# Residue replacements in a minibinder against the PrsA 2 PpiC domain

The target was the PpiC domain of foldase protein PrsA 2 from Streptococcus pyogenes serotype M3.

Target sequence: TPTMTAEIMQFEKEEDAKAALEAVKAEGADFAAIAKEKTIAADKKTTYTFDSGETTLPAEVVRAASGLKEGNRSEIITALDPATSKRTYHIIKVTK

Starting binder sequence: SESRRAVRRRFLRRIRGYYRLYLAEGADPEFAREFLLSEIEDVLFVGGPGVEDQLAAERRSVARMERALRLIRARRAAQ

Predicted complex (target, then binder):
């Protein structure tokens, strides 16, 4: 399957994801800059390159990214982490 | 060639197997169930129309379920 590159924001709380979603919908918003500012991902990582076999990202995120065209942004994607028994919340924009 | 019904039956048996393994390794039943229901939806309901599409979706799902098992085991070992 083709490799894609996406900007991904991650949140522990749905309310933070909702606020970020509204921020990226604003006119002139810079998704990458907002992602870097707001993500809780380790080391503030926001750029991911992967294909459909990716196992280090949540399955829900990989599936949602695979359904997006280049330049498109997702709604809020909820991921289920059975190892930690927690939900995480994500917003994705496919760039390549 | 293998029918979509046969693929569905085999995949659901795999899902039940992963559920038992996740629980044996200490995963929260609610999160294990919700995770695996999402995999069922992806493979059996969202996937493409043909058997080949379903098989490809199943292979990706198995890889994800195996990764989840590794992470669950790693977390247990760290406790």
């Amino acid at each position: 399957t083709p490799t894609m590159t996406a900007e991904i924001m991650q949140f522990e709380k749905e309310e933070d994801a909702k606020a970020a979603l509204e921020a990226v919908k604003a006119e002139g918003a810079d998704f990458a800059a907002i992602a870097k500012e707001k993500t809780i991902a380790a080391d503030k990582k926001t750029t991911y390159t992967f294909d459909s076999g990716e196992t280090t990202l949540p399955a829900e995120v990989v599936r949602a990214a695979s359904g997006l065209k280049e330049g498109n942004r997702s709604e809020i994607i909820t991921a289920l982490d059975p190892a930690t028994s927690k939900r995480t919340y994500h917003i994705i924009k496919v760039t390549k | 060639s293998e029918s979509r019904r046969a693929v569905r039956r085999r995949f659901l048996r795999r899902i039940r197997g992963y559920y038992r393994l996740y629980l044996a390794e200490g995963a929260d039943p609610e999160f294990a169930r919700e995770f695996l229901l999402s995999e069922i939806e992806d493979v059996l309901f969202v996937g493409g129309p043909g058997v080949e599409d379903q098989l490809a979706a199943e292979r990706r799902s198995v890889a994800r379920m195996e990764r989840a098992l590794r992470l669950i085991r790693a977390r247990r070992a760290a406790q």

Every structure and binding outcome here was computed, and nothing was measured.

1. E34D was predicted to be neutral relative to the starting design, which served as the first parent. On the binder's second helix, E34 had formed a salt bridge with target R87, whereas the shorter aspartate only grazed target L80 and R87. Losing the bridge had no clear cost, suggesting that it contributed little.

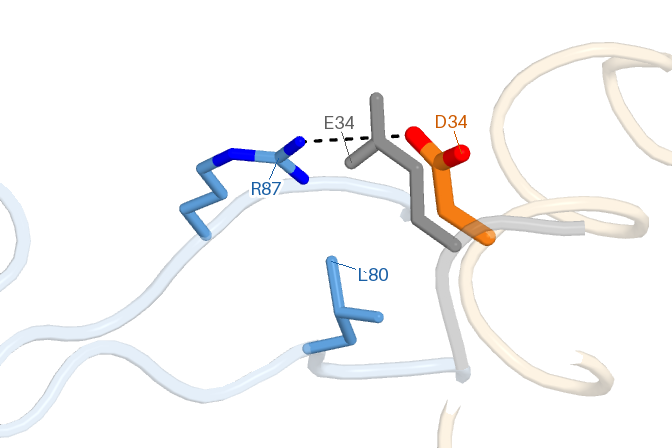
E34D beside target L80 and R87, with the old side chain in gray, the new one in orange and target residues in blue. Dashes in these pictures mark polar contacts in a single prediction; the text goes by what most predictions agree on, which may be fewer bonds.

2. I15A left predicted affinity about the same and was not kept. I15 sat on the binder's first helix and had no consistent contact with the target. The mutant could not be placed reliably on the target, so there was no structural account of the result.

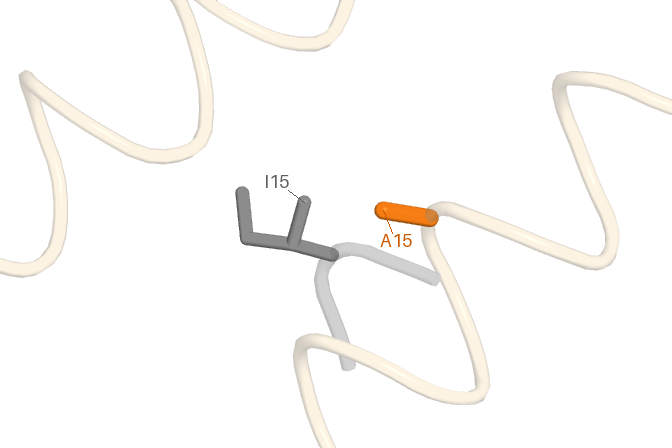
I15A, with no target residue near enough to be drawn.

3. D28Q+E34I+A68V was predicted to destabilize the complex. In the parent, loop residue D28 brushed target S85, E34 paired with target R87, and third-helix A68 lightly touched target P82. Isoleucine cannot form a salt bridge and valine needs more room than alanine, but the mutant's pose was uncertain and the combination did not single out a cause.

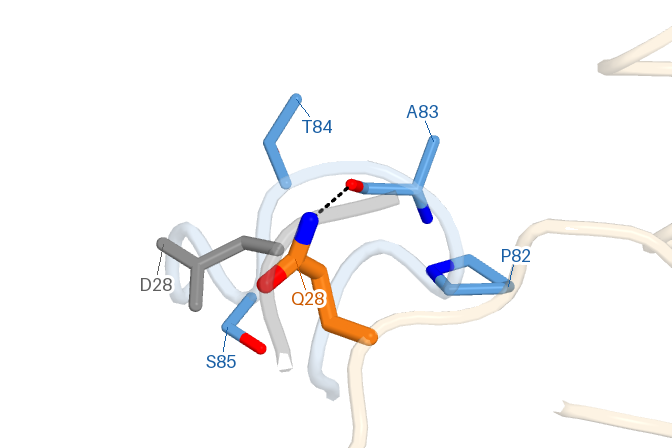
D28Q with target P82, A83, T84 and S85.

4. For S38Q+D42S+R60N, the predicted effect was neutral, and the parent stayed. Binder Q38 reached target E60 with a hydrogen bond and packing, while N60 lay against target G53 where R60 had met S52. Binder S42 gave up the salt bridge to target R63, but binder E41 formed one instead. Gains and losses may have balanced.

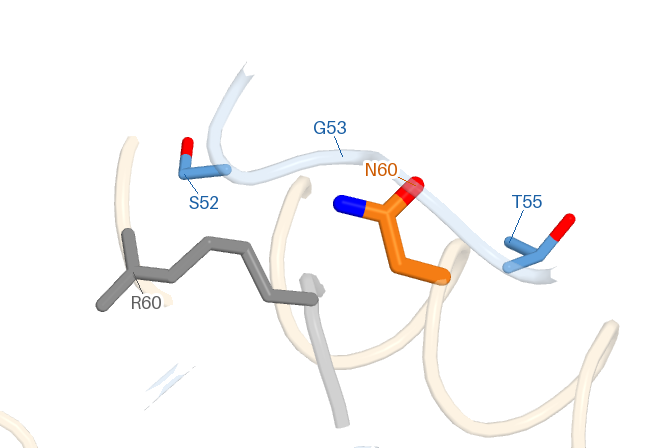
R60N with target S52, G53 and T55.

5. V46F gave much higher predicted affinity and became the new parent. Valine, on the binder's second helix, had made no lasting target contact, but phenylalanine rested against target R63. Binder D42 also gained packing with target A59. An aromatic ring offers a broad face to an arginine side chain, and its longer reach probably extended the interface.

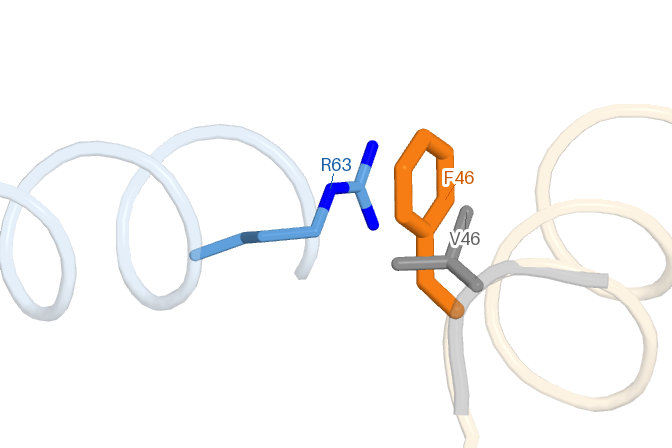
V46F with target R63, the old binder laid onto the new pose.

6. I72L was predicted to be strongly deleterious. On the third helix, I72 had only skimmed target P82, while leucine settled against target A83. Meanwhile, binder L71 lost its packing with target P82, and binder R75 traded a hydrogen bond to target S85 for one to the A83 backbone. Moving the side chain's branch point apparently disturbed how its neighbors fitted this target loop.

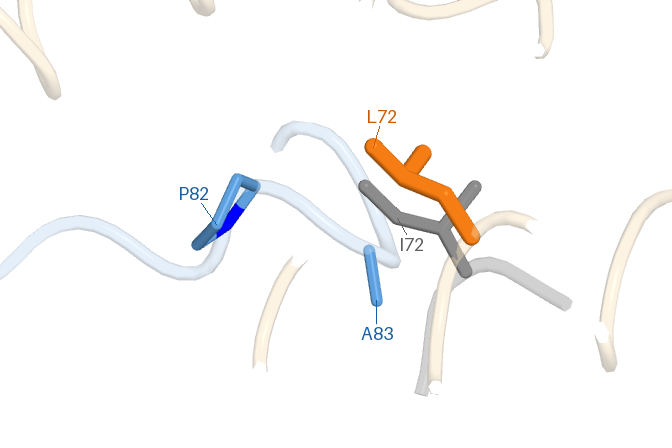
I72L beside target P82 and A83.

7. With R67A, predicted affinity fell sharply. R67, on the binder's third helix, had leaned against target T56, and alanine is probably too short to supply that contact. No dependable pose emerged for the mutant, so this explanation rested on the parent's structure alone.

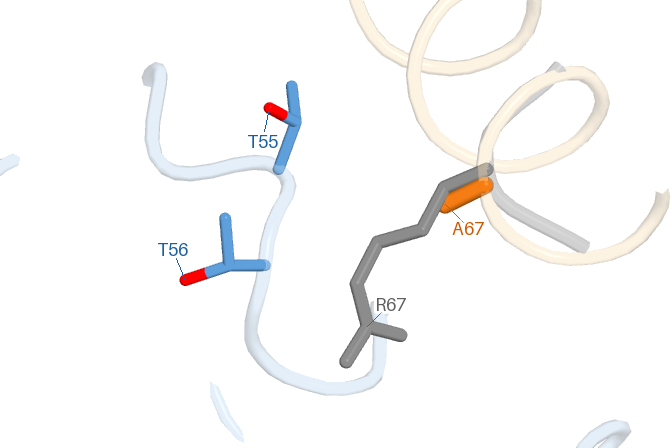
R67A with target T55 and T56, the mutant laid onto the parent's pose.

8. E39Q+F45Y+P49R was predicted to be beneficial, and all three replacements were carried forward. None of the new side chains, on the second helix and the following loop, consistently touched the target. Elsewhere, binder R64 gained hydrogen bonds to the backbone of target E54 and L57, and binder E34 packed against target L80, although binder S38 lost its bond to target E60. The benefit may have been indirect, perhaps through reduced negative charge near that glutamate, and could not be assigned to any one replacement.

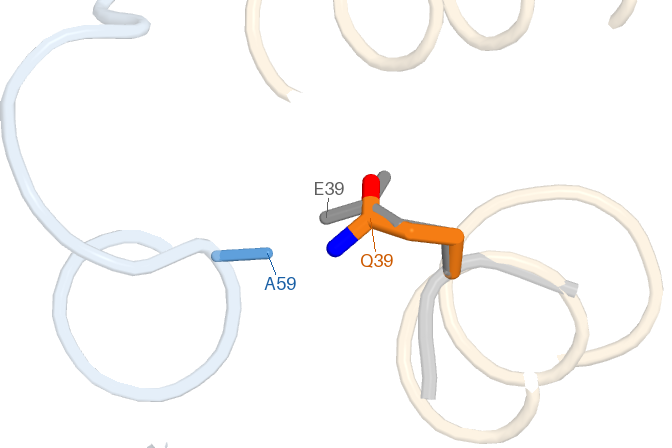
E39Q beside target A59.

9. A68V was predicted to destabilize the complex severely. Both alanine and valine sat against target P82, but the mutant lost packing between binder F31 and target D81, binder F35 and target L80, and binder L71 and target A83. The larger side chain probably wedged the surfaces apart, which might also have contributed to the result for mutant 3.

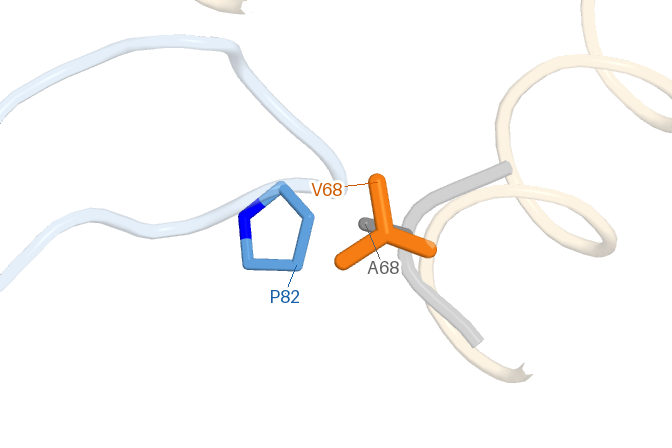
A68V beside target P82.

10. Q39R+L71A+A74R had much lower predicted affinity. Binder L71 had covered target P82 and A83, whereas alanine scarcely reached A83. Binder R39 formed a salt bridge with target E60 but also approached the like charge of target R63, and binder R74 found no steady partner. Lost hydrophobic packing and charge repulsion were both plausible causes, and this mutant did not separate them.

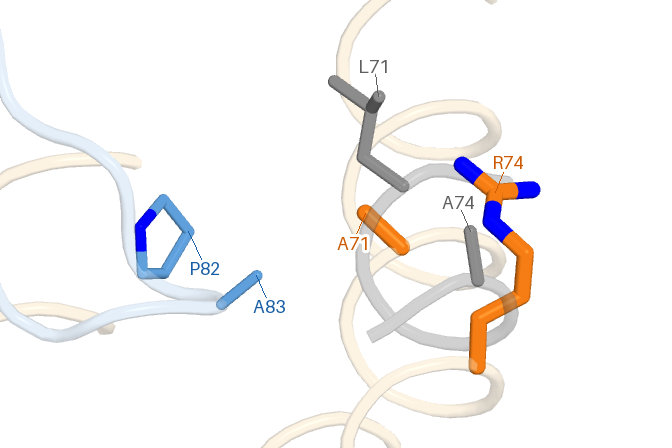
L71A and A74R with target P82 and A83.

11. F46L lowered predicted affinity. Leucine still contacted target R63, but binder E34 and D42 lost their packing against target L80 and A59, respectively, and binder R75 lost a hydrogen bond to the backbone of target P82. With both valine and leucine faring worse than phenylalanine, the position seemed to favor a large, flat ring over hydrophobicity alone.

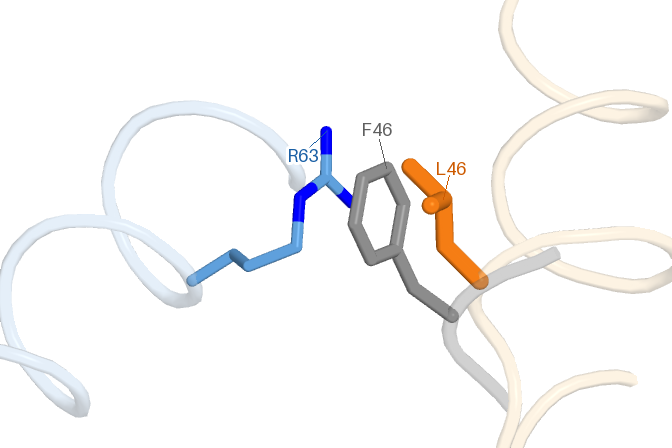
F46L beside target R63.

12. The prediction for F35M+F46D+R75M was strongly deleterious. In the parent, F35 lay against target L80, F46 lay against target R63, and R75 hydrogen-bonded to target S85 and the backbone of P82 and A83. The mutant removed both rings and the arginine's hydrogen-bond donors. Any of these losses could have mattered, and the pose was too uncertain to say more.

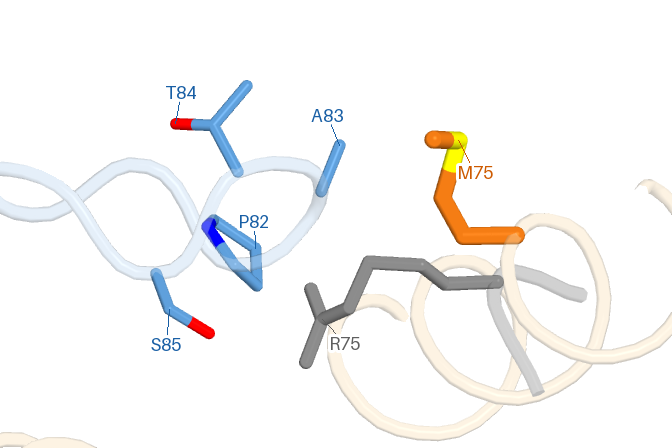
R75M with target P82, A83, T84 and S85.

13. F31T was predicted to destabilize the complex. On the second helix, F31 had spread across target L80, D81, P82 and S85. Threonine kept all but D81 and added a hydrogen bond to S85, yet binder F35 lost its packing with target L80, as did binder L71 with target P82. The new polar contact apparently could not replace the ring's broad coverage.

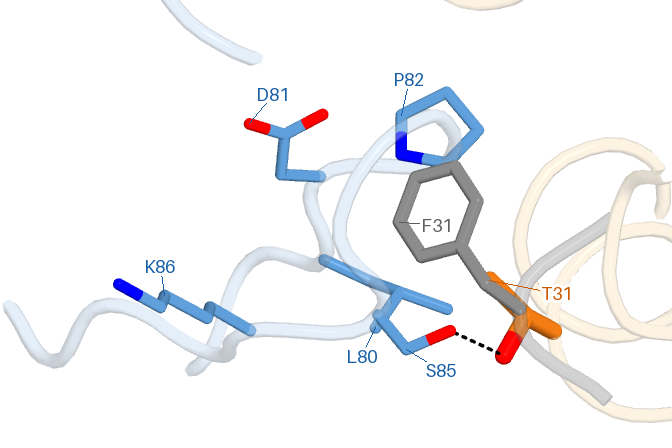
F31T with target L80, D81, P82, S85 and K86.

14. A63T made no appreciable difference to predicted affinity and was not adopted. At this third-helix position of the binder, alanine and threonine both met target T55, suggesting room for a slightly larger residue. Binder S38 gained hydrogen bonds to target E60 and R63, perhaps offset by contacts lost at binder D42 and R75.

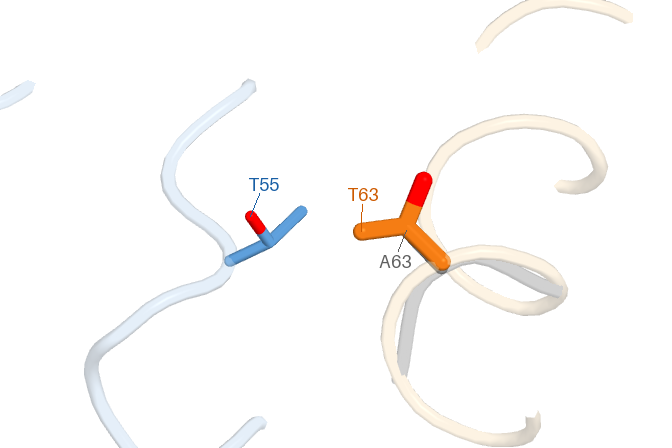
A63T beside target T55.

15. Predicted affinity was far lower for F31Y. Tyrosine retained target L80 and S85 but exchanged D81 and P82 for K86. Binder A68 and L71 also lost their packing with target P82, although binder I72 gained some. Accommodating the added hydroxyl seemed to shift the binder along the target loop, making this conservative replacement costlier than threonine.

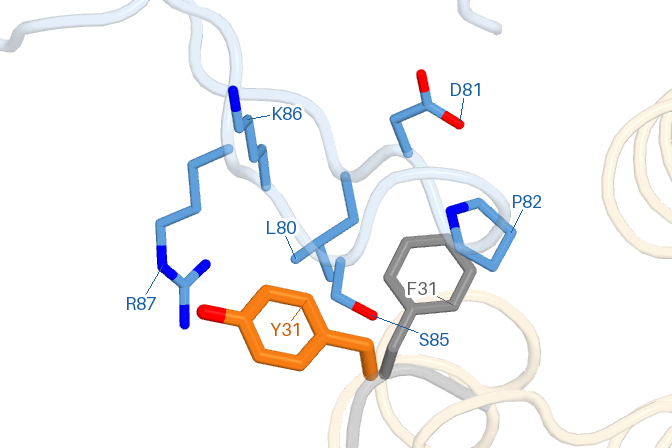
F31Y with target L80, D81, P82, S85, K86 and R87.

16. I15A, now made in the current parent, was predicted to be strongly deleterious. Neither residue contacted the target consistently, yet binder D42, R60 and R75 lost contacts with target A59, T55 and P82, respectively, while binder S38 gained hydrogen bonds. I15 may have helped support the binding helices from within. Because the same replacement was predicted to be neutral in the starting design, any such role depended on the surrounding sequence.

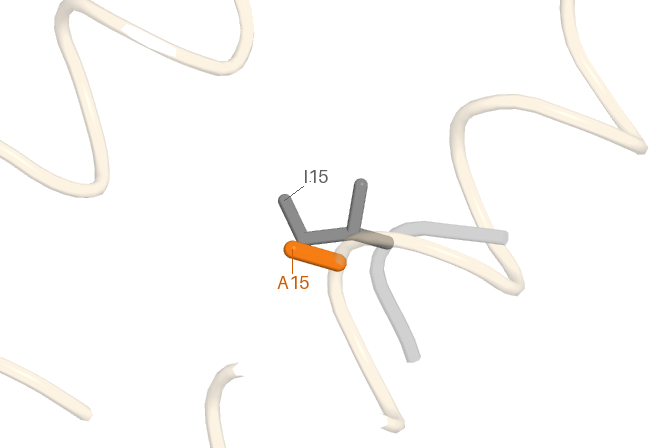
I15A, with no target residue close enough to appear.

17. D42S was predicted to stabilize the complex and became the parent. Aspartate had packed against target A59 and formed a salt bridge with target R63, whereas serine hydrogen-bonded to R63. Binder S38 gained hydrogen bonds to target E60 and R63, though binder A63 and R75 lost some contacts. With binder E41 pairing with target R63, another acidic residue was probably unnecessary. Mutant 4 had included D42S without a predicted gain, but with other replacements and a different parent.

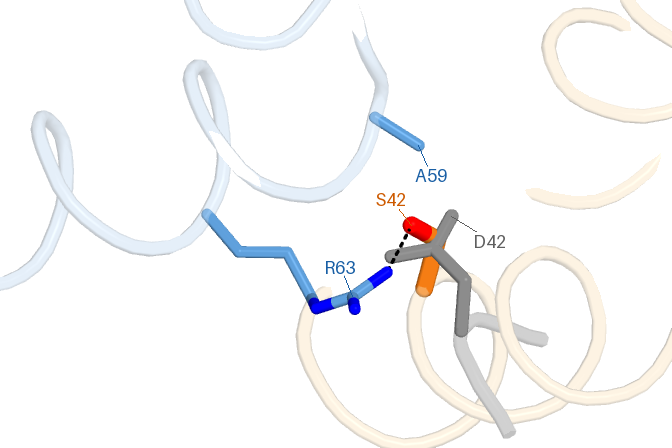
D42S with target A59 and R63.

18. S38T+E41W+R64S caused a large drop in predicted affinity. In the parent, S38 hydrogen-bonded to target E60 and R63, E41 formed a salt bridge with target R63, and R64 bonded to the backbone of target E54 and L57 while lying against T55 and A59. The mutant had no trustworthy pose. It probably disrupted this polar network, though each replacement's share was unknown.

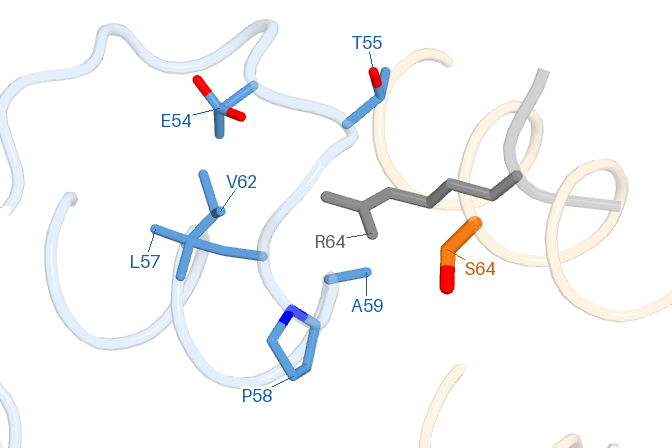
R64S with target E54, T55, L57, P58, A59 and V62.

19. E34A+F35Y+L44F was predicted to be neutral, leaving the parent in place. Binder A34 lost the salt bridge to target R87, Y35 preserved the ring's contacts with target L80 and P82, and F44, like the leucine before it, made no regular target contact. Binder S38 also lost its hydrogen bonds to the target. As in mutant 1, the R87 bridge appeared dispensable, although compensation among the replacements was possible.

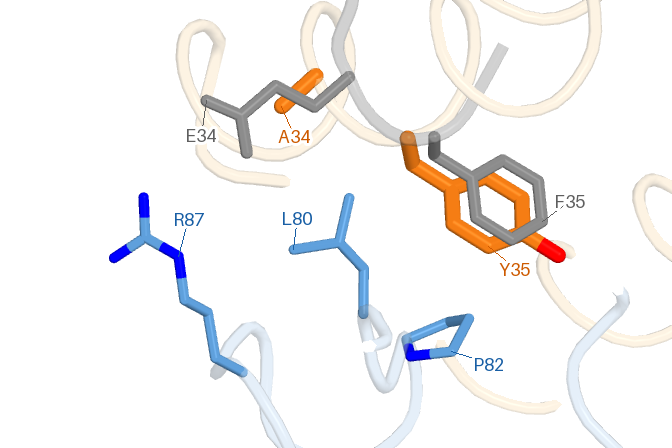
F35Y and E34A with target L80, P82 and R87.

The best design was mutant 17, which carried E39Q+D42S+F45Y+V46F+P49R and had much higher predicted affinity than the starting binder. Its interface was modelled with confidence.

Final binder sequence: SESRRAVRRRFLRRIRGYYRLYLAEGADPEFAREFLLSQIESVLYFGGRGVEDQLAAERRSVARMERALRLIRARRAAQ

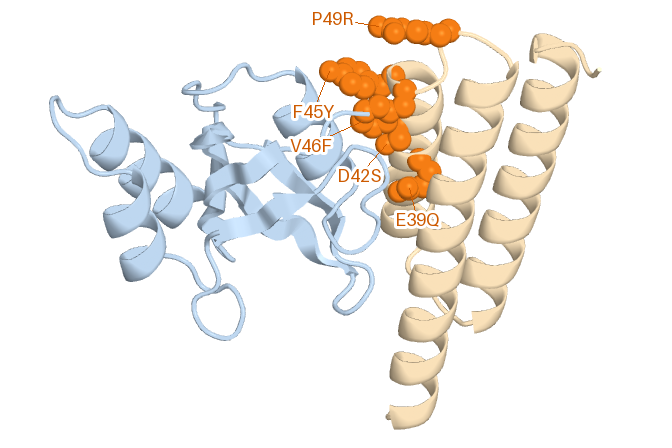
The final complex, with the target in pale blue, the binder in pale orange and side chains that differ from the start as orange spheres.

The predictions favored a binder that engaged both the target helix around R63 and the target stretch from L80 to S85. At the helix, the clearest preference was phenylalanine at binder position 46, which in the final model touched target S52, V62, R63 and S66. Binder E41 and Y45 also flanked target R63, and serine was preferred to aspartate at binder position 42. Hydrogen bonds from binder S38 appeared in better and worse mutants alike, so they were a poor guide by themselves.

Around target P82, the predictions favored a close hydrophobic fit, with phenylalanine at binder position 31, a small alanine at 68 and isoleucine at 72. An aromatic ring at 35 and leucine at 71 completed that surface, although both were tested only in combinations. Along the binder's third helix, R60, R64 and R75 supplied hydrogen bonds to the target backbone, and the long R67 was strongly preferred to alanine.

The changes to avoid, according to the predictions, were added bulk at binder position 68, altered branching at 72, a hydroxyl or a smaller residue at 31, loss of the ring at 46, and trimming I15 in the improved binder. Binder positions 34 and 63 appeared more forgiving.